# Side-chain replacements in a nanobody against a response regulator

The target is a response regulator from Alphaproteobacteria, possibly a single domain of it: MIAPHPLTGVSVLVLEDNFYIAEESQRTLEDAGAHVLGPCRDLEETLQALQDNHPHCAVVDINLGQGPTFEPARALRAAGVAVLLVTGYDSAIIPPDLKDAPCLHKPVDARRLVTAVASTCHRKS

The starting binder is a nanobody, numbered sequentially along its chain: QVQLVESGGALVQPGGSLRLSCAASGFTLYGHIMRWYRQAPGKEREWVAGMLSKYDFISYEDSVKGRFTISRDDARNTVYLQMNSLKPEDTAVYYCNVDLDRDYWGQGTQVTVSS

A model of the two together, with the target as the first chain:
Amino acid sequence: MIAPHPLTGVSVLVLEDNFYIAEESQRTLEDAGAHVLGPCRDLEETLQALQDNHPHCAVVDINLGQGPTFEPARALRAAGVAVLLVTGYDSAIIPPDLKDAPCLHKPVDARRLVTAVASTCHRKS
Amino acid sequence: QVQLVESGGALVQPGGSLRLSCAASGFTLYGHIMRWYRQAPGKEREWVAGMLSKYDFISYEDSVKGRFTISRDDARNTVYLQMNSLKPEDTAVYYCNVDLDRDYWGQGTQVTVSS
Repeated sequence: MIAPHPLTGVSVLVLEDNFYIAEESQRTLEDAGAHVLGPCRDLEETLQALQDNHPHCAVVDINLGQGPTFEPARALRAAGVAVLLVTGYDSAIIPPDLKDAPCLHKPVDARRLVTAVASTCHRKS
Repeated sequence: QVQLVESGGALVQPGGSLRLSCAASGFTLYGHIMRWYRQAPGKEREWVAGMLSKYDFISYEDSVKGRFTISRDDARNTVYLQMNSLKPEDTAVYYCNVDLDRDYWGQGTQVTVSS
């Protein structure tokens, strides 16, 4: 039996600079029962969100404009937040300190996103 | 060689205070993720506090916020955890962690809060 809202009680930060992708991700996660923080577009917004909130996990698109960016994932890890990476790049570009993070390759459909978030958040506790 | 050595764990009464130290060698603290974790008997290790000094960023787990303070002394290459208003549920082995090319851990220091 699959629960109708598998992310109920889960707080998820979404980091994505593309408005339409961010909105779609937020809607997908909220439909699954999550409380979504952000979406945040960059490191500054991520740091601001972490001052006020403690999400269980975060969905982090590493492509934030000018190529791969890893500092937001590092800040989230410093705050004890489990990180799910989303990328259109080969996984070989992921630095050693982040290679143990779960990773989804684009394109990501709603079911894959929800499943990966559920797995990532449960690992944190 | 990266090494972390925790110290300062002790037996204290509820409401008491302790200051834990984590002496680091083999790297300098600036620019790296430093974290404190704790593990109570029969439980999983849990994150307590973390800092990313490059951005002056510090964060705490909800149950310790306002009671615990993470700090660093770059000249001594040491990270601290000041623990105030200690409760029996704070009883655990406390571990220092740094996130470099992989996670590095100290051996831990025992904190026991009991009357």

Every structure and outcome here is a computed prediction, not a laboratory measurement.

## Aspartate 101 to serine

Q: The starting design is the reference, the design to beat, and has no reliable pose, so its CDR3 residue Asp101 has no assignable contacts. Does changing aspartate 101 to serine reduce predicted affinity?

A: Yes, predicted affinity decreases. The pose remains uncertain, so contacts cannot explain the loss. Asp101 stays.

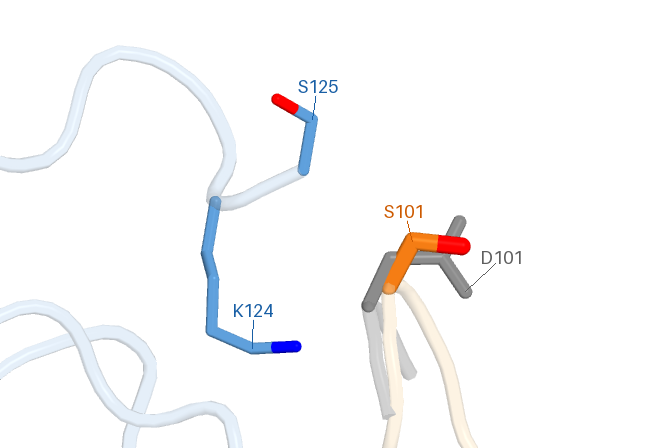
Aspartate 101 to serine near target Lys124 and Ser125, with the old binder laid onto the new pose (old side chain gray, new one orange, target residues blue). Here and below, any dashes link polar atoms that lie close in one sampled model; the discussion ignores those that don't recur across predictions.

## Arginine 35 to glutamine

Q: Binder Arg35, in CDR1, likewise has no dependable partners. Is the arginine 35 to glutamine variant predicted to bind more tightly than the reference?

A: No, less tightly. The replacement removes a positive charge, but with neither design convincingly docked, the cause is unclear. Arg35 stays.

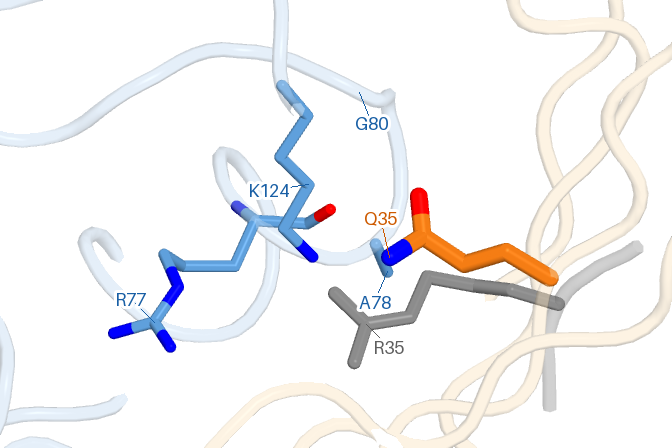
Arginine 35 to glutamine, with target Arg77, Ala78, Gly80 and Lys124.

## Leucine 52 to tyrosine

Q: Binder Leu52 lies in CDR2, with no trustworthy contacts. Would the leucine 52 to tyrosine variant bind better or worse than the reference?

A: Better, the prediction says. A credible pose emerges, in which Tyr52 hydrogen-bonds to target Glu71 and rests against Arg74 and Ala75. Tyrosine probably suits this helix because its ring covers the surface while its hydroxyl reaches the carboxylate. This variant becomes the reference.

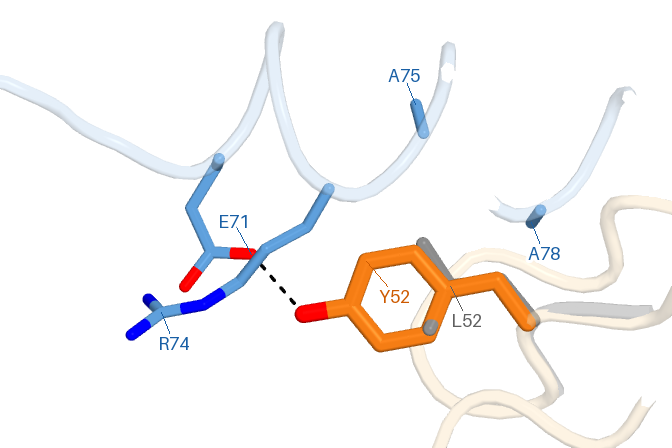
Leucine 52 to tyrosine, with target Glu71, Arg74, Ala75 and Ala78.

## Aspartate 99 to glutamate

Q: Binder Asp99, in CDR3, sits near the similarly charged target Asp97. Is aspartate 99 to glutamate a gain or a loss for predicted binding?

A: Seemingly a loss. The model no longer places the binder with confidence. Glutamate keeps the charge but reaches farther, which may aggravate repulsion from target Asp97. Asp99 is retained.

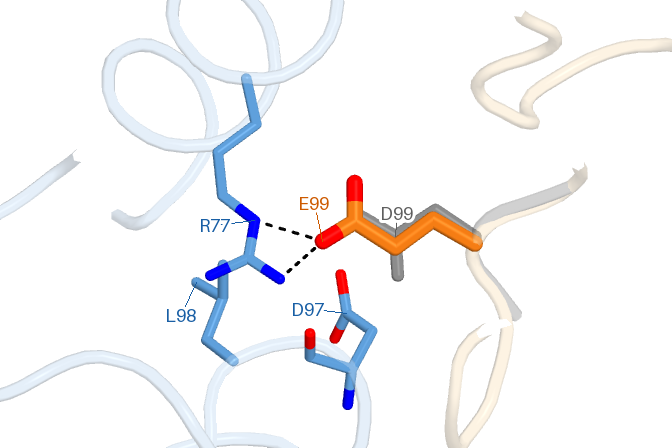
Aspartate 99 to glutamate, with target Arg77, Asp97 and Leu98.

## Leucine 100 to alanine

Q: Binder Leu100, in CDR3, only grazes target Asp97. Does leucine 100 to alanine leave predicted affinity intact?

A: No, predicted affinity drops, and the pose becomes unreliable. So faint a contact hardly explains this; perhaps a bulky side chain helps shape the binder's loop. Leu100 stays.

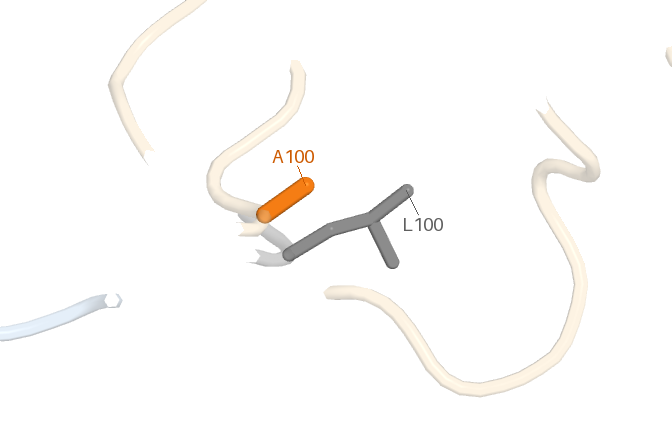
Leucine 100 to alanine, with no target residue close enough to be drawn.

## Serine 59 to arginine

Q: Binder Ser59, in CDR2, lies against target Ala79. Does the serine 59 to arginine variant hold on to the target more tightly?

A: Seemingly not; its predicted grip loosens greatly, and no dependable pose remains. A long, charged side chain may be hard to accommodate where little serine meets the target helix. The replacement is discarded.

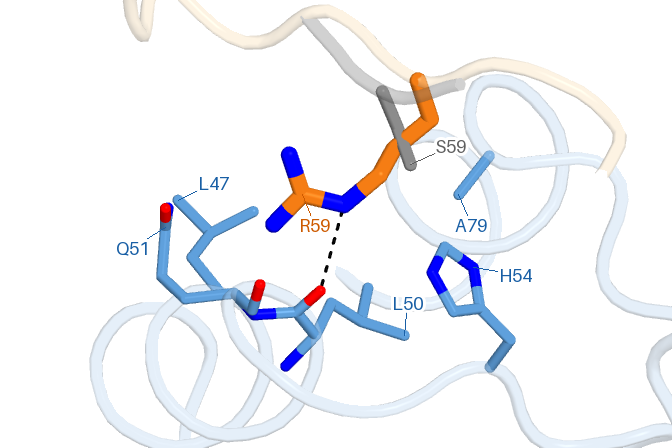
Serine 59 to arginine, with target Leu47, Leu50, Gln51, His54 and Ala79.

## Tyrosine 52 to phenylalanine

Q: Binder Tyr52 hydrogen-bonds to target Glu71 and leans on Arg74 and Ala75. Does tyrosine 52 to phenylalanine reduce predicted affinity?

A: Yes, predicted affinity decreases sharply, and the docking becomes uncertain. Phenylalanine lacks only the hydroxyl, which suggests that the bond to Glu71 anchors the pose and that a ring alone is insufficient. Tyr52 stays.

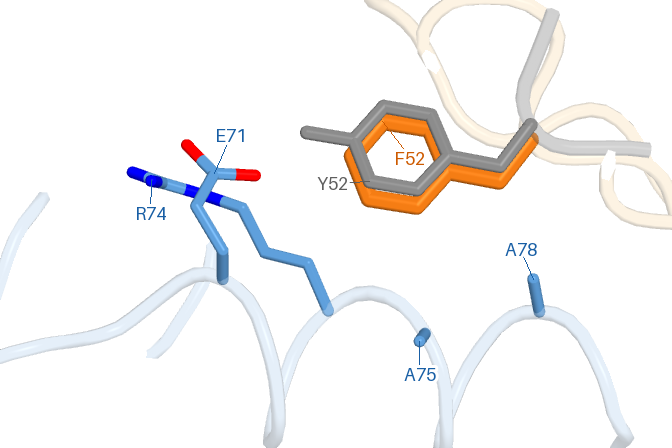
Tyrosine 52 to phenylalanine, with target Glu71, Arg74, Ala75 and Ala78.

## Serine 59 to methionine

Q: Binder Ser59 touches target Ala79 in the reference. Is the serine 59 to methionine variant expected to bind more tightly?

A: No, less tightly, and without a convincing pose. Methionine is uncharged yet fares poorly, if less so than arginine, so bulk itself may be a problem here. Ser59 is kept.

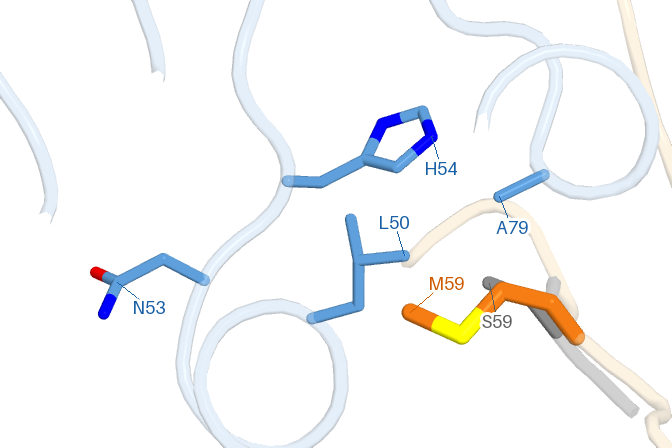
Serine 59 to methionine, with target Leu50, Asn53, His54 and Ala79.

## Arginine 35 to asparagine

Q: Binder Arg35 now hydrogen-bonds to the backbone of target Arg77, near that residue's own positive charge, and contacts Ala78. Would the arginine 35 to asparagine variant bind better or worse?

A: Far worse than the reference, by prediction, with no reliable pose. Asparagine removes the pairing of like charges, but is probably too short to make arginine's contacts. Arg35 remains.

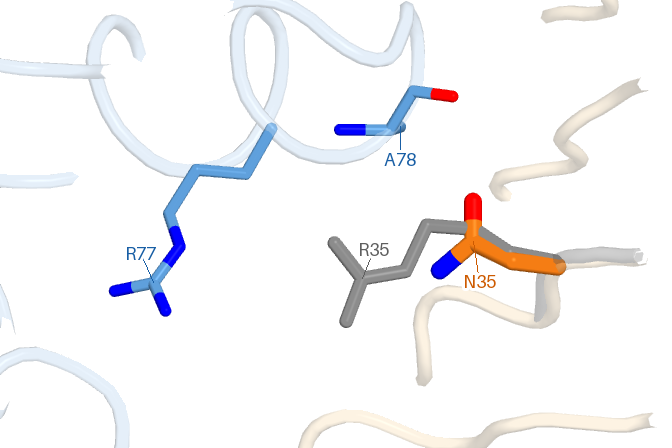
Arginine 35 to asparagine, with the variant laid onto the earlier design's pose beside target Arg77 and Ala78.

## Arginine 35 to glycine

Q: With binder Arg35 reaching target Ala78 and the Arg77 backbone, is arginine 35 to glycine a gain or a loss for predicted binding?

A: Seemingly a large loss, and the binder's placement is again doubtful. Removing the side chain presumably leaves a gap against the helix, and glycine may also loosen the binder's own strand. Arg35 stays.

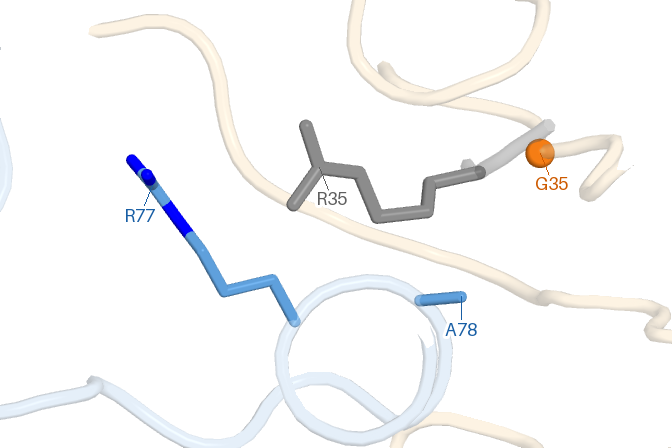
Arginine 35 to glycine, with target Arg77 and Ala78.

## Aspartate 103 to glutamine

Q: Binder Asp103, in CDR3, lies close to another negative charge, target Asp100. Does aspartate 103 to glutamine leave predicted affinity unchanged?

A: No, predicted affinity actually increases. Gln103 hydrogen-bonds to target Asp100. A neutral amide can donate to a carboxylate, so the replacement probably turns a repulsion into an attraction. This variant, carrying Tyr52 and Gln103, becomes the reference.

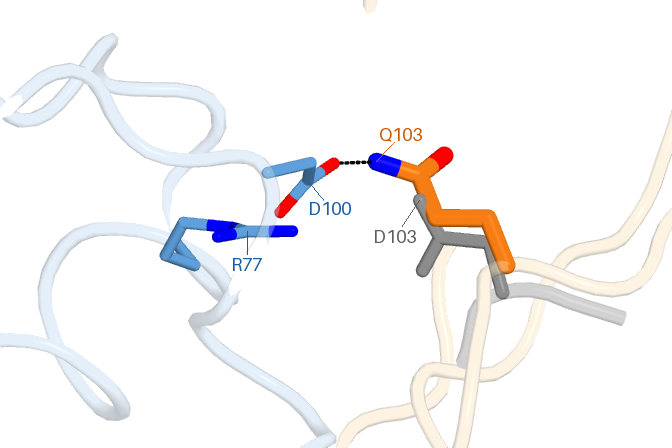
Aspartate 103 to glutamine, with target Arg77 and Asp100.

## Aspartate 99 to glutamate, alongside Gln103

Q: In this reference, binder Asp99 forms a salt bridge with target Arg77. Does the aspartate 99 to glutamate variant hold on more tightly here?

A: Seemingly not; its predicted grip loosens markedly. Glu99 keeps the bridge but comes near target Asp97, and binder Gln103 loses its bond to target Asp100. The extra length apparently brings like charges together and disturbs the loop. Asp99 stays.

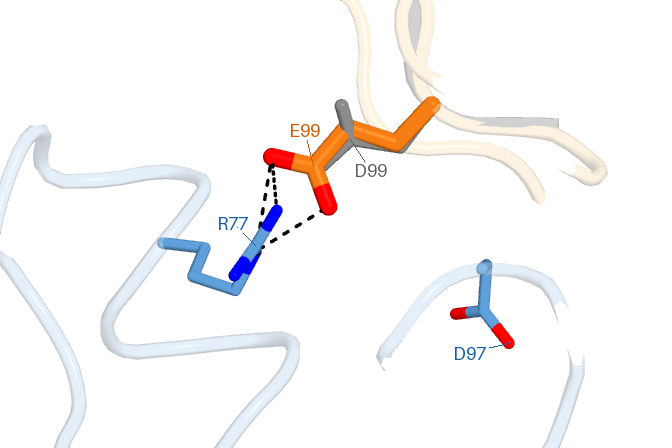
Aspartate 99 to glutamate, with target Arg77 and Asp97.

## Isoleucine 33 to valine

Q: Binder Ile33, in CDR1, presses against target Arg74, Arg77 and Ala78. Does isoleucine 33 to valine reduce predicted affinity?

A: No, predicted affinity increases. Val33 still meets Arg74 and Ala78 but gives up Arg77, while binder Phe57 gains contact with target Ala75. Trimming a carbon may let the binder settle more snugly against the helix. Val33 joins Tyr52 and Gln103 in the new reference.

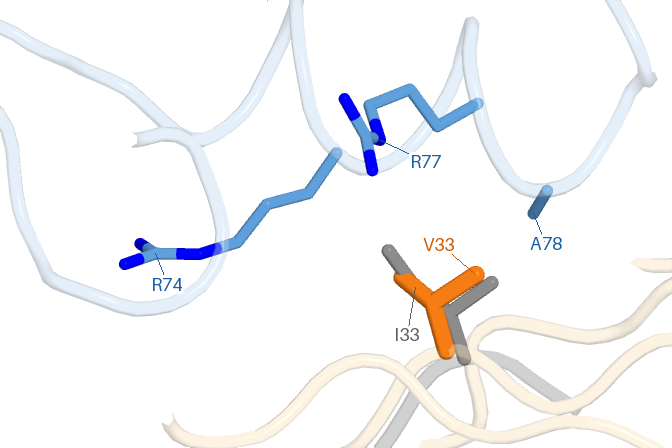
Isoleucine 33 to valine, with target Arg74, Arg77 and Ala78.

## Arginine 35 to lysine

Q: Binder Arg35 still bonds to the backbone of target Arg77 and touches Ala78. Is the arginine 35 to lysine variant predicted to bind more tightly than the reference?

A: No, about as tightly. Lys35 keeps the Ala78 contact and stays near Arg77's charge, but lacks the hydrogen bond. That bond thus seems dispensable when the side chain remains long and positive. The reference keeps Arg35.

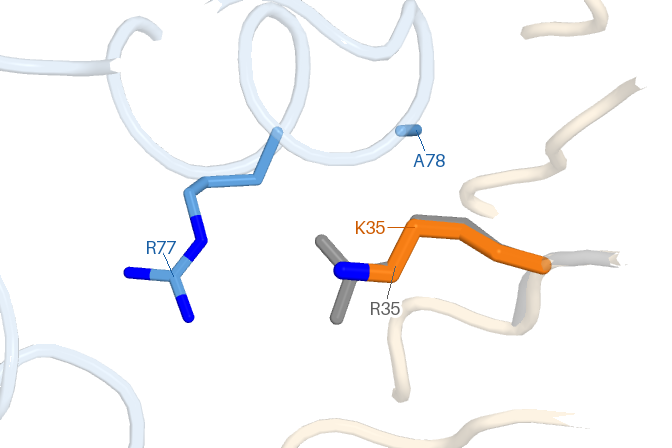
Arginine 35 to lysine, with target Arg77 and Ala78.

## Serine 59 to glycine

Q: Binder Ser59 continues to rest on target Ala79. Would the serine 59 to glycine variant bind better or worse?

A: Worse than the reference, in the model. Gly59 makes no lasting contact with the target, and binder Phe57 loses touch with target Ala75. Since larger residues also lose ground, this spot seems to need a small side chain that still fills the space. Ser59 stays.

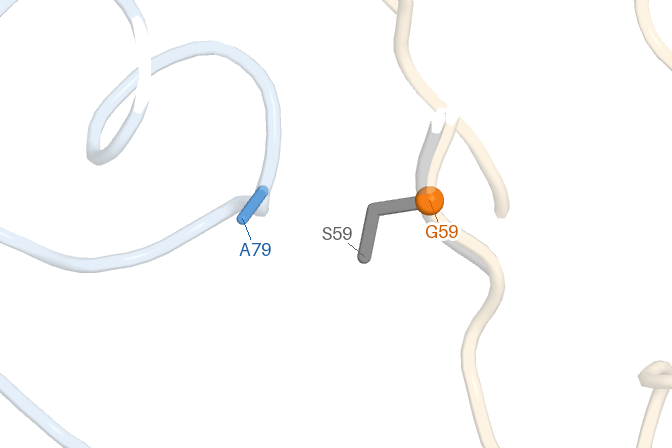
Serine 59 to glycine, with target Ala79.

## Leucine 100 to phenylalanine

Q: The backbone of binder Leu100 now hydrogen-bonds to the backbone of target Asp97. Is leucine 100 to phenylalanine a gain or a loss for predicted binding?

A: Seemingly neither; a wash. Phe100 preserves the bond, which uses no side-chain atoms. Given the earlier loss with alanine, either large hydrophobic residue may serve to support the loop. Leu100 is retained.

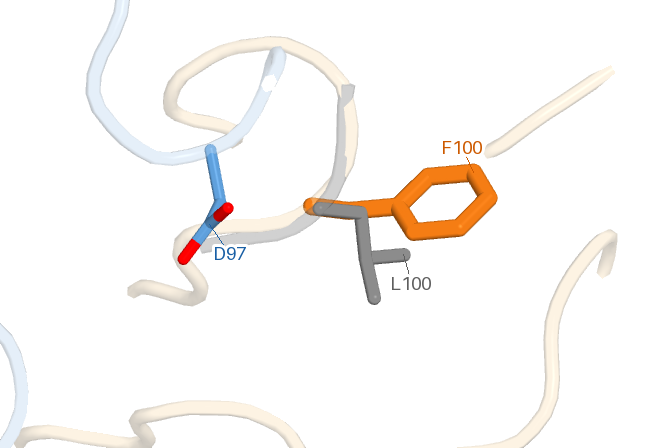
Leucine 100 to phenylalanine, with target Asp97.

## Arginine 35 to glutamine, alongside Val33, Tyr52 and Gln103

Q: Binder Arg35 contacts target Ala78 and bonds to the Arg77 backbone. Does arginine 35 to glutamine leave predicted affinity intact in this reference?

A: No, predicted affinity drops. Gln35 merely brushes target Arg77 and Gly80. Binder Trp47 also loses its hydrogen bond to the target Ala78 backbone, and binder Phe57 its contact with target Ala75. A long, positive residue may help seat these neighbors, though length and charge are not tested separately. Arg35 stays.

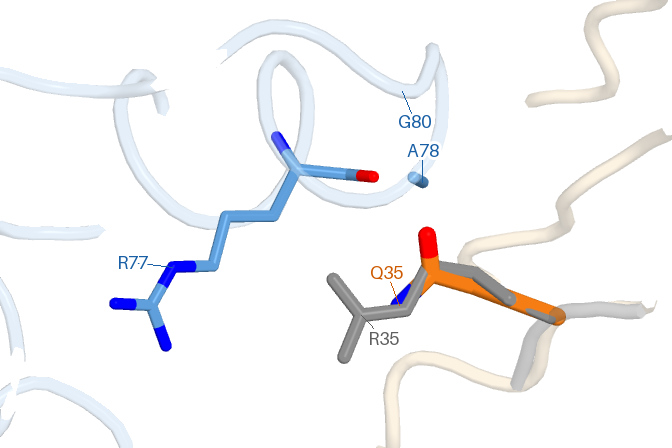
Arginine 35 to glutamine, with target Arg77, Ala78 and Gly80.

## Tyrosine 52 to glutamine

Q: Binder Tyr52 hydrogen-bonds to target Glu71 and lies along both it and Arg74. Does the tyrosine 52 to glutamine variant hold on more tightly?

A: Seemingly not; its predicted grip is far looser, and the pose can no longer be trusted. Glutamine can donate a hydrogen bond but lacks tyrosine's reach and flat surface. Together with leucine and phenylalanine, this suggests that both ring and hydroxyl matter. Tyr52 remains.

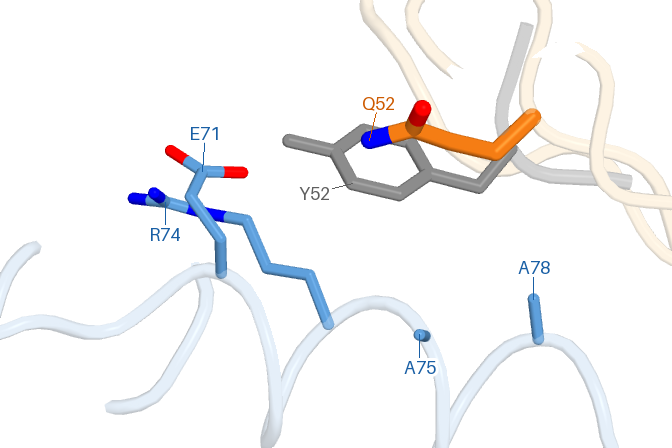
Tyrosine 52 to glutamine, with the variant laid onto the earlier design's pose beside target Glu71, Arg74, Ala75 and Ala78.

## Aspartate 101 to tyrosine

Q: Binder Asp101 makes only glancing contact with target Pro96. Does aspartate 101 to tyrosine reduce predicted affinity?

A: No, predicted affinity seems steady. Tyr101 lies against Pro96, as aromatic rings often do with proline, but brings no net gain. The added contact may be too peripheral to matter, which leaves serine's earlier loss unexplained. Asp101 stays.

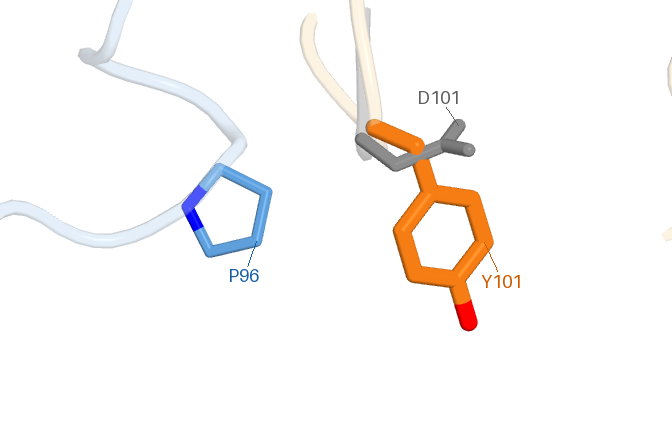
Aspartate 101 to tyrosine, with target Pro96.

## The resulting design

The best design combines leucine 52 to tyrosine, aspartate 103 to glutamine and isoleucine 33 to valine. It is predicted to bind far better than the starting nanobody, with a confidently modelled interface.

Its sequence is: QVQLVESGGALVQPGGSLRLSCAASGFTLYGHVMRWYRQAPGKEREWVAGMYSKYDFISYEDSVKGRFTISRDDARNTVYLQMNSLKPEDTAVYYCNVDLDRQYWGQGTQVTVSS

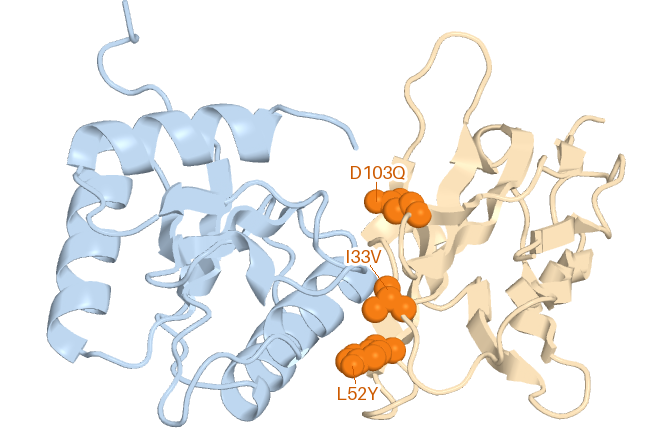
The whole final complex, with the target pale blue, the binder pale orange and the side chains that differ from the start as orange spheres.

## What this target wants from a binder

The predictions favor a close fit along the target helix running through Glu71 to Ala79. Binder position 52 wants tyrosine, combining a ring with a hydroxyl for target Glu71. Position 33 prefers valine to isoleucine, position 35 a long, positive arginine or lysine, and position 59 a small serine against target Ala79.

Untested binder residues complete this modelled surface. Trp47 bonds to the target Ala78 backbone, Lys54 forms a salt bridge with target Glu71, and Asp62 hydrogen-bonds to target His54. Tyr55 meets target Leu43 and Glu71, while Phe57 covers the target's hydrophobic patch of Leu47, Leu50, Ala75, Ala78 and Ala79.

In the binder's CDR3, the predictions favor a short acid at 99 to pair with target Arg77, a bulky hydrophobic residue at 100, where the backbone bonds to target Asp97, and a neutral hydrogen-bond donor such as glutamine at 103, facing target Asp100.

They disfavor leucine, phenylalanine or glutamine at binder position 52, shorter neutral residues at 35, bulky residues or glycine at 59, alanine at 100, and acids that reach toward target Asp97 or Asp100. Extra contact alone, as with tyrosine at 101, need not improve predicted binding.